The target is polyhydroxyalkanoic acid synthase from Alphaproteobacteria, possibly a single domain of it.

Target sequence: MAETIKVDIPHKLGRPGARQRIDEGFAKLRQDMLGGMVKFEDTWTGDHLDFRARVMGQTVTGRLDILEEHVHVEVDLPMFLASIAEKLKGRLRKEGQVLLEKK

Starting nanobody, numbered sequentially rather than by an antibody scheme: EVQLQASGGGLVQAGGSLRLSCAASRSLSDLLIMGWYRQAPGKQRELVASILVTGNTKYPDSVKGRFAISRDNAENTVYLQMNSLKPEDTAVYYCNTIGFDFRSFWGQGTQVTVSS

A model of the two together, with the target as the first chain:
Amino acid sequence: MAETIKVDIPHKLGRPGARQRIDEGFAKLRQDMLGGMVKFEDTWTGDHLDFRARVMGQTVTGRLDILEEHVHVEVDLPMFLASIAEKLKGRLRKEGQVLLEKK
Amino acid sequence: EVQLQASGGGLVQAGGSLRLSCAASRSLSDLLIMGWYRQAPGKQRELVASILVTGNTKYPDSVKGRFAISRDNAENTVYLQMNSLKPEDTAVYYCNTIGFDFRSFWGQGTQVTVSS
């Protein structure tokens, strides 16, 4: 059974600032994952991002919305990865907080 | 920040067995998923086993029932037990992990050669 994890990350960067930080984070993620035989694709529509990754034979999809004071992230996990959903949710929250921290 | 040391490759006759080891430089509980890939000459690298931090495993059909991945948290080591080996299993085998920072780390390859 597939599972979708949802994370809300507060920020005080404004939408353009948050957008820039997220772009930088995804660029670094793409760079690190390409060396690992991981395919990562992302498409922006305004302040909405759709992404797709293939990780160790698993397809992971998700979306992200930039709001004025929060970034909302949803990640769709295939059945095999469902057992680590809570660990992934916690880590995404932590990494997102670091990425979106002012200064 | 994660170093992986793969070992255990060698030459074996068809039908034989080998066990590969992948020692990690940090606790396996800090790694989200570990896997073994193989690459034969002229072919793309392919996943042959994966294991989650929770212990769940997955295999492609080509090796299912013959290969088993396991983990030993005390030794910070992941193993790939390869049984009923076929000449088609001849490849360089690599271990790989994705840490909690979503970065991917690779070990160096270990050659497995299966003679008919």
């Amino acid at each position: 059974m597939a599972e979708t994890i949802k994370v809300d990350i507060p920020h005080k960067l404004g939408r353009p600032g948050a957008r820039q930080r997220i772009d930088e984070g995804f660029a670094k993620l793409r760079q690190d994952m390409l060396g690992g035989m991981v395919k990562f694709e992302d498409t922006w529509t305004g302040d909405h991002l759709d992404f797709r990754a293939r990780v160790m034979g698993q397809t992971v999809t998700g979306r992200l919305d930039i709001l004025e004071e929060h970034v909302h992230v949803e990640v769709d996990l295939p059945m095999f990865l469902a057992s680590i959903a809570e660990k992934l949710k916690g880590r995404l929250r932590k990494e997102g907080q670091v990425l979106l921290e002012k200064k | 920040e994660v170093q992986l040391q793969a070992s255990g490759g060698g030459l074996v006759q068809a039908g034989g067995s080998l066990r590969l080891s992948c020692a990690a430089s940090r606790s396996l509980s800090d790694l989200l998923i570990m896997g073994w890939y193989r690459q034969a000459p002229g072919k793309q690298r392919e996943l042959v086993a994966s294991i989650l931090v929770t212990g769940n495993t997955k295999y492609p059909d080509s090796v299912k029932g013959r290969f088993a991945i396991s983990r030993d948290n005390a030794e910070n080591t992941v193993y790939l037990q390869m049984n009923s080996l076929k000449p088609e299993d001849t490849a360089v085998y690599y271990c790989n992990t994705i840490g909690f920072d979503f970065r991917s780390f690779w070990g160096q390859g270990t050659q497995v050669t299966v003679s008919s």

All structures and effects of sequence changes described here were inferred from computational predictions, not measured.

## Mutant 1: G35F

In the starting binder, which served as the first reference, G35 of CDR1 only grazed target M56. With G35F, predicted affinity fell sharply. The mutant had no reliable pose, perhaps because a phenyl ring could not fit where glycine had no side chain.

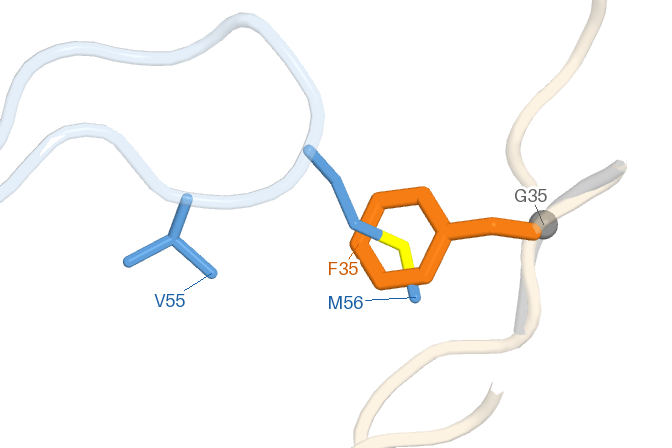
G35F is overlaid on the reference pose near target V55 and M56, with the old residue gray, the new one orange and the target blue. Dashes in these pictures mark polar contacts in a single prediction; the text follows the consensus of the predictions, so the two can differ.

## Mutant 2: I33L, K58Y, D101I

Binder I33 (CDR1) had rested on target M56, K58 (CDR2) on target Q58 and F80, and D101 (CDR3) had brushed target R91 and E95. The modelled interface deteriorated when all three changed. The binder shifted, setting L33 against target M37, Y58 against M56 and I101 against L92. Binder L32 left target L88, so the new hydrophobic contacts may not have repaid those lost.

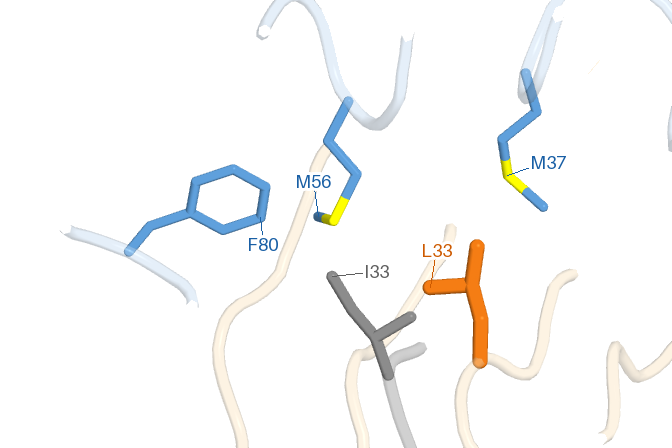
I33L is shown with target M37, M56 and F80.

## Mutant 3: N56S, D101Y, F102V

Binder N56 (CDR2) had hydrogen-bonded to target S83. In CDR3, D101 had lain at the edge of target R91 and E95, and F102 against target L88. These edits were predicted to be severely damaging. No dependable pose emerged, and although the shorter serine and valine might have fallen short of their partners, no single edit could be blamed.

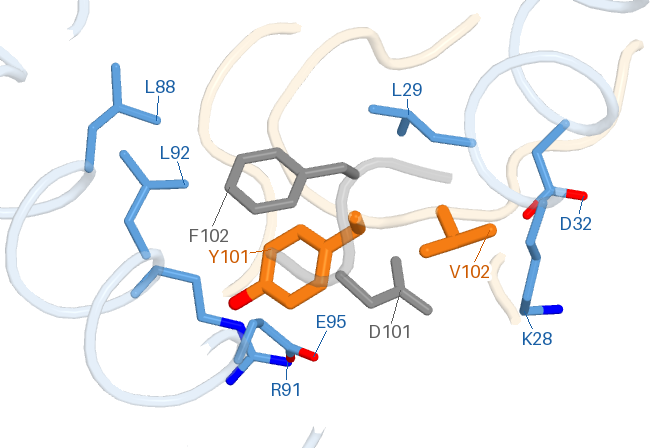
F102V and D101Y are overlaid on the reference pose near target L88, R91 and E95.

## Mutant 4: I33L, F100Y, F102H

Binder I33 had touched target M56, while the CDR3 rings F100 and F102 had lain against target K87 and R91, and L88, respectively. The combination was expected to hurt badly, and its pose was uncertain. Both ring edits added polarity, which may have suited these greasy contacts poorly.

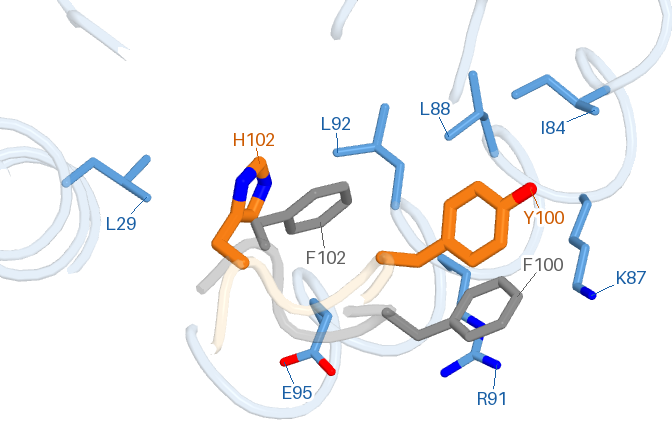
F102H and F100Y are shown with target K87, L88 and R91.

## Mutant 5: I33L, V53I, F102L

Binder I33 had met target M56, V53 (CDR2) target K87, and F102 target L88. Predicted affinity fell, again without a trustworthy pose. All three replacements were hydrophobic, hinting that shape mattered too. I33L had now appeared in several losing mutants, but never alone.

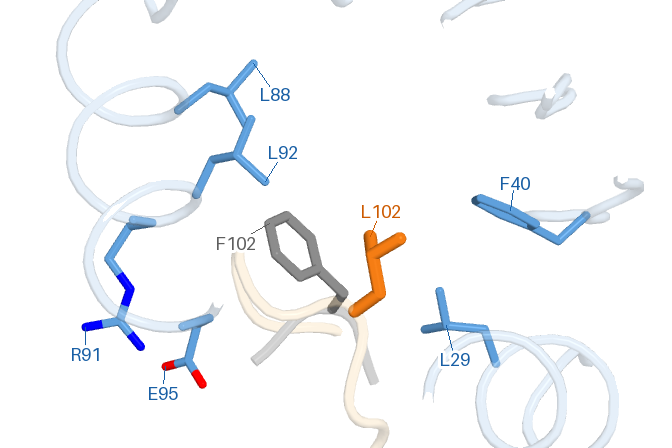
F102L is shown with target L29, L88 and L92.

## Mutant 6: N56T, K58N, R103L

Binder N56 had bonded to target S83, K58 had leaned on target Q58 and F80, and R103 (CDR3) had contacted target D32. Together the edits were expected to hurt. In a shifted pose, T56 and N58 only skimmed target M56, and L103 found no stable partner. Binder L52 also left target I84, suggesting a weakened CDR2 grip.

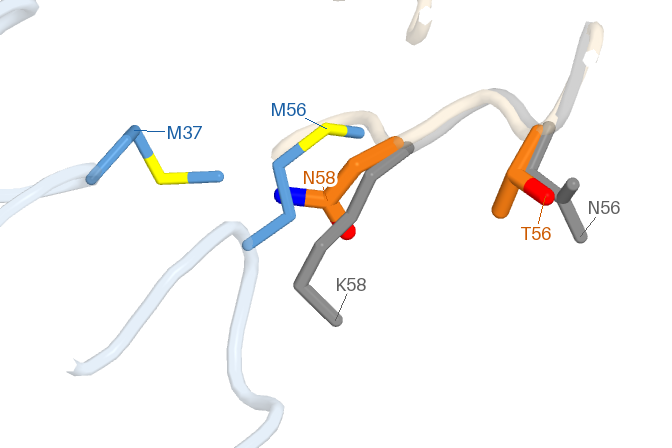
K58N and N56T are shown near target M37 and M56, with the reference overlaid on the new pose.

## Mutant 7: L52T

Binder L52, in CDR2, had nestled among target F80, L81 and I84. This edit was predicted to be damaging. Threonine kept only the F80 contact, and neighbouring binder V53 and T54 lost their packing against target K87 and S83. A short, polar side chain probably covered this hydrophobic patch less well than leucine.

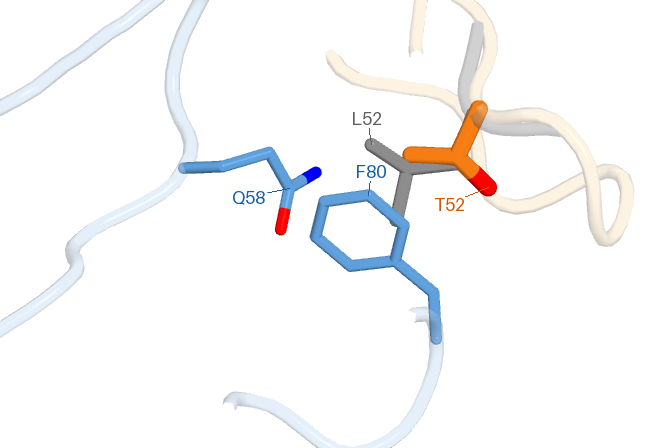
L52T is shown near target Q58 and F80, with the reference overlaid on the new pose.

## Mutant 8: D101A

Binder D101 had made only glancing contact with target R91 and E95. With alanine there, the modelled interface deteriorated and no pose could be trusted. Such light contacts did not explain the loss, though aspartate may have shaped CDR3 or complemented the positive charge of target R91.

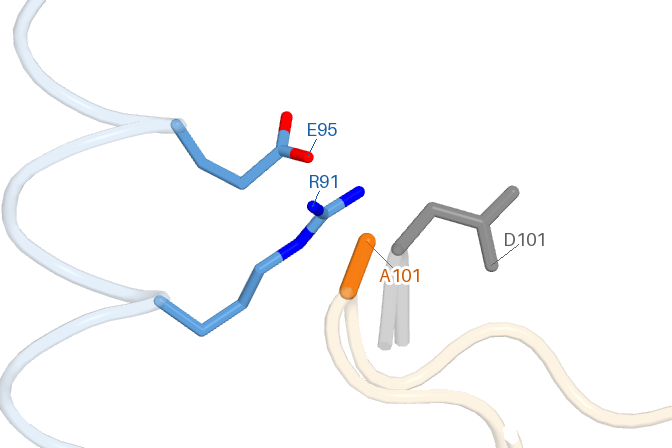
D101A is overlaid on the reference pose beside target R91 and E95.

## Mutant 9: L52F, K58W, D101W

Binder L52 had sat on target F80, L81 and I84, K58 on target Q58 and F80, and D101 just beside target R91 and E95. Predicted affinity dropped steeply with these aromatic replacements. The complex had no reliable arrangement, plausibly because the large rings crowded the interface.

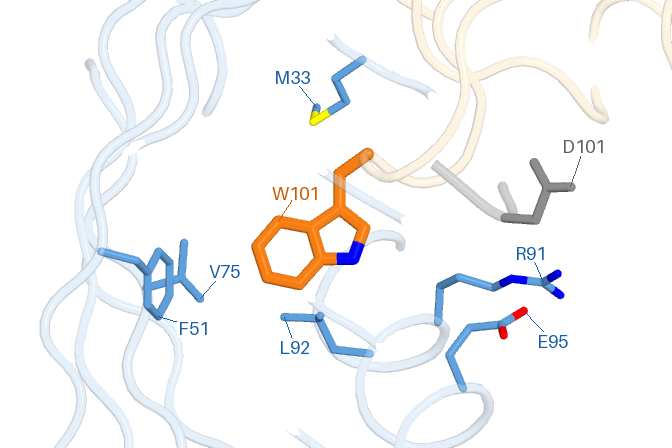
D101W is overlaid on the reference pose near target R91, L92 and E95.

## Mutant 10: T57I

Binder T57, in CDR2, had scarcely reached target F80. Isoleucine was expected to hurt, and it left the pose uncertain. The old contact offered little explanation, although this position may prefer a polar side chain.

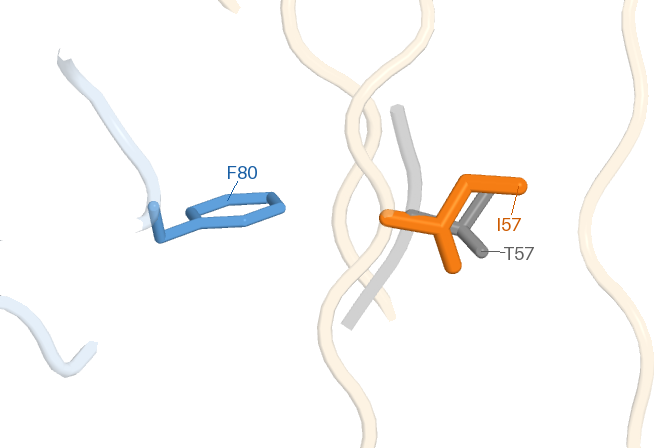
T57I is overlaid on the reference pose beside target F80.

## Mutant 11: I33M

Binder I33 had rested against target M56. Exchanging it for methionine lowered predicted affinity. M33 still reached that residue, but CDR2 rearranged: binder V53 moved from target K87 to I84, L52 lost target I84, and T54 lost its hydrogen bond to target S83. The rigid, branched isoleucine may have helped seat the neighbouring loop.

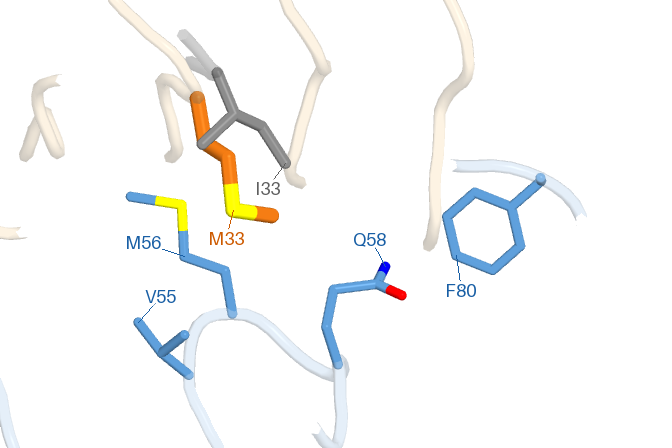
I33M is shown with target V55, M56, Q58 and F80.

## Mutant 12: G35Y

Binder G35 had been in faint contact with target M56. Tyrosine was predicted to be highly damaging. As with phenylalanine, no credible pose resulted, supporting the idea that an aromatic ring was too bulky here.

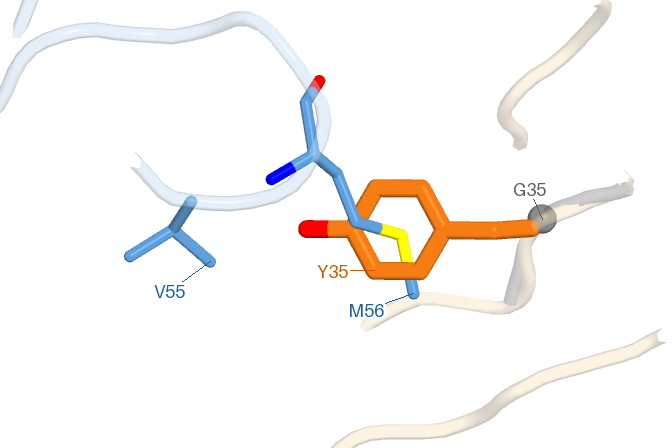
G35Y is overlaid on the reference pose near target V55 and M56.

## Mutant 13: G35N, T57N, I98P

Binder G35 and T57 had grazed target M56 and F80, respectively, and I98 (CDR3) had pressed on target V55. The modelled interface improved, and this mutant became the reference, carrying all three edits forward.

N35 now packed against target M56, N57 still skimmed F80, and P98 lightly touched target M33 and L34. The pose shifted, bringing binder L32 onto target K87 and R91 and letting the backbone of binder D30 hydrogen-bond to R91. In exchange, binder N96, F100 and F102 left target M56, K87 and L88, respectively. Asparagine may have filled space too small for a ring, and proline may have stiffened CDR3, but their contributions could not be separated.

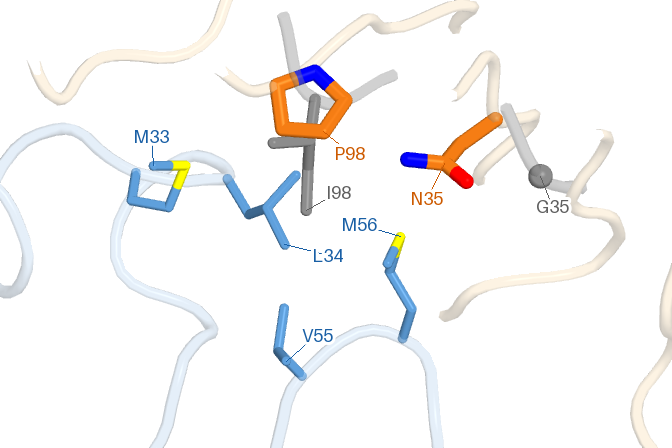
I98P and G35N are shown with target M33, L34, V55 and M56.

## Mutant 14: L52V, N56M, K58I

In the new reference, binder L52 covered target F80, L81 and I84, and N56 brushed target F80 and S83. Binder K58 lay along target Q58 and F80 and hydrogen-bonded to the backbone of target M56. These CDR2 edits were expected to hurt greatly.

All three new side chains touched target F80, but V52 missed L81, and I58 could not form lysine's hydrogen bond. Binder I33 also lost target M56 and I84. Extra hydrophobicity apparently did not replace reach and polar pairing.

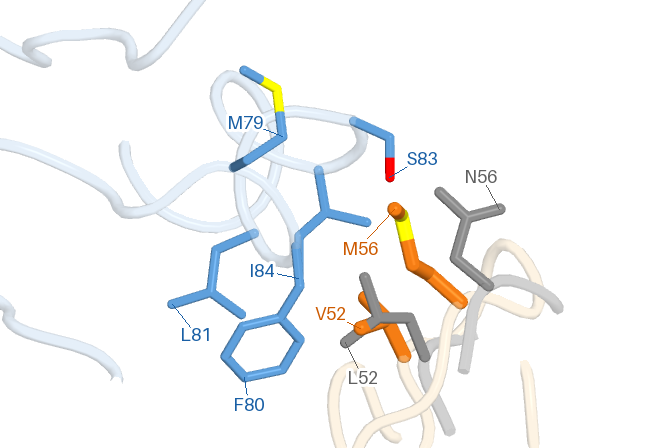
L52V and N56M are shown with target F80, L81, S83 and I84.

## Mutant 15: T54N

Binder T54, in CDR2, had hydrogen-bonded to target S83 and packed against S83 and I84. The edit was predicted to be advantageous, and it joined the reference.

N54 bonded to both the side chain and the backbone of target S83 while staying against I84, and binder N56 regained its bond to S83. The longer amide, able to donate and accept hydrogen bonds, probably fitted this site better. That seemed to outweigh losses elsewhere, including binder I33 leaving target I84 and F102 leaving target L99.

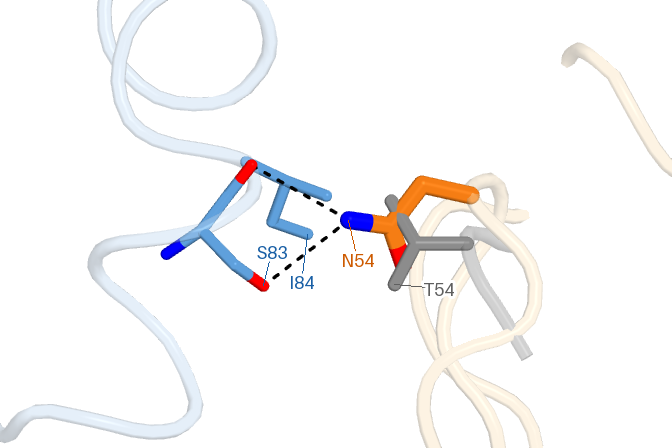
T54N is shown with target S83 and I84.

## Mutant 16: L32F, N54T, K58Y

Binder L32 (CDR1) had fitted among target K87, L88 and R91. Binder N54 had bonded to target S83 and touched I84, and K58 had contacted target Q58, F80 and the M56 backbone. Predicted affinity fell a long way.

F32 lost target L88, T54 lost the bond to the S83 backbone, and Y58 retained only F80. Undoing T54N probably contributed, while the share of either aromatic edit remained unknown.

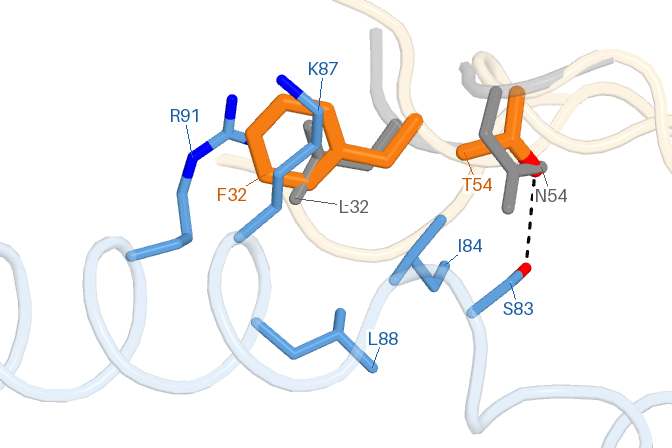
L32F and N54T are shown with target S83, I84, K87, L88 and R91.

## Mutant 17: S50T

Binder S50, in CDR2, had lain against target F80. Threonine was predicted to be tolerated, with no clear change, and the reference kept serine. T50 still met F80, so there seemed to be room for its methyl group. Binder I33 and L52 lost target L81 and K58 lost its bond to the target M56 backbone, yet the outcome did not reflect these losses.

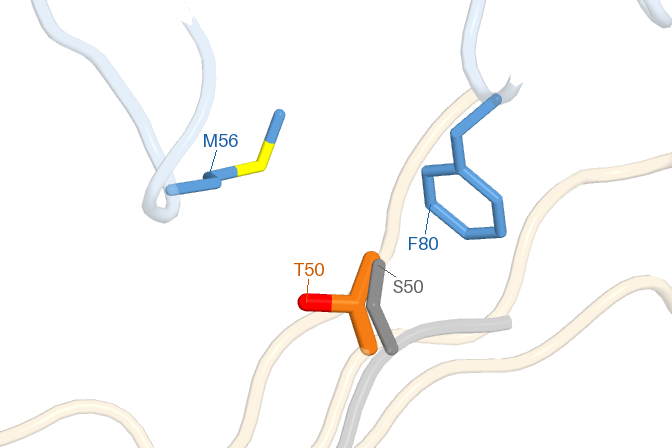
S50T is shown with target M56 and F80.

## What the target wants

The best design was mutant 15, carrying G35N, T54N, T57N and I98P. Its predicted binding was far better than that of the start, and its interface was modelled with confidence.

Final sequence: EVQLQASGGGLVQAGGSLRLSCAASRSLSDLLIMNWYRQAPGKQRELVASILVNGNNKYPDSVKGRFAISRDNAENTVYLQMNSLKPEDTAVYYCNTPGFDFRSFWGQGTQVTVSS

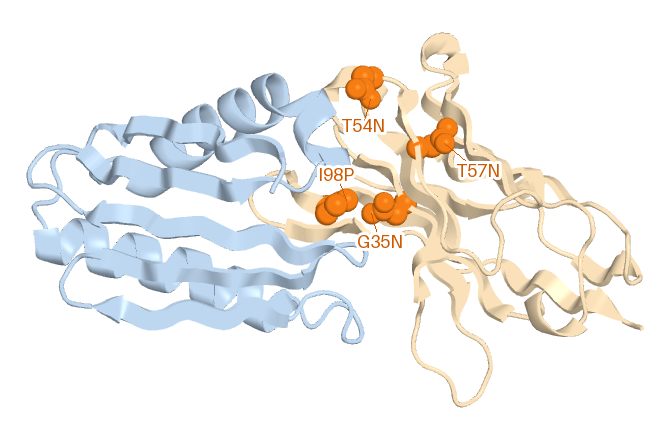
The whole final complex is shown with the target pale blue, the binder pale orange and the side chains that differ from the start as orange spheres.

The predictions favored aliphatic side chains on the target's hydrophobic surface: binder L52 on target F80, L81 and I84, I33 on target M56 and L81, and L32 on target K87, L88 and R91. Around these they favored polar partners, with binder N54 and N56 bonding to target S83 and K58 reaching the target M56 backbone. Of the retained edits, only T54N showed its benefit alone, while N35, N57 and P98 were favored as a set.

In CDR3, binder F100 lay on target R91 and F102 on target E95 and G96, and the loop's backbone bonded to R91 and E95. The binder's framework contributed L47 against target M56, and Y37 and W106 against target M37.

Single edits argued against aromatic rings at binder position 35, threonine at 52, methionine at 33, isoleucine at 57 and alanine at 101. Replacing binder K58 or F102 also went with weaker predicted binding, though only alongside other edits. Overall, the predictions favored close fit and well-placed hydrogen bonds over added bulk or hydrophobicity.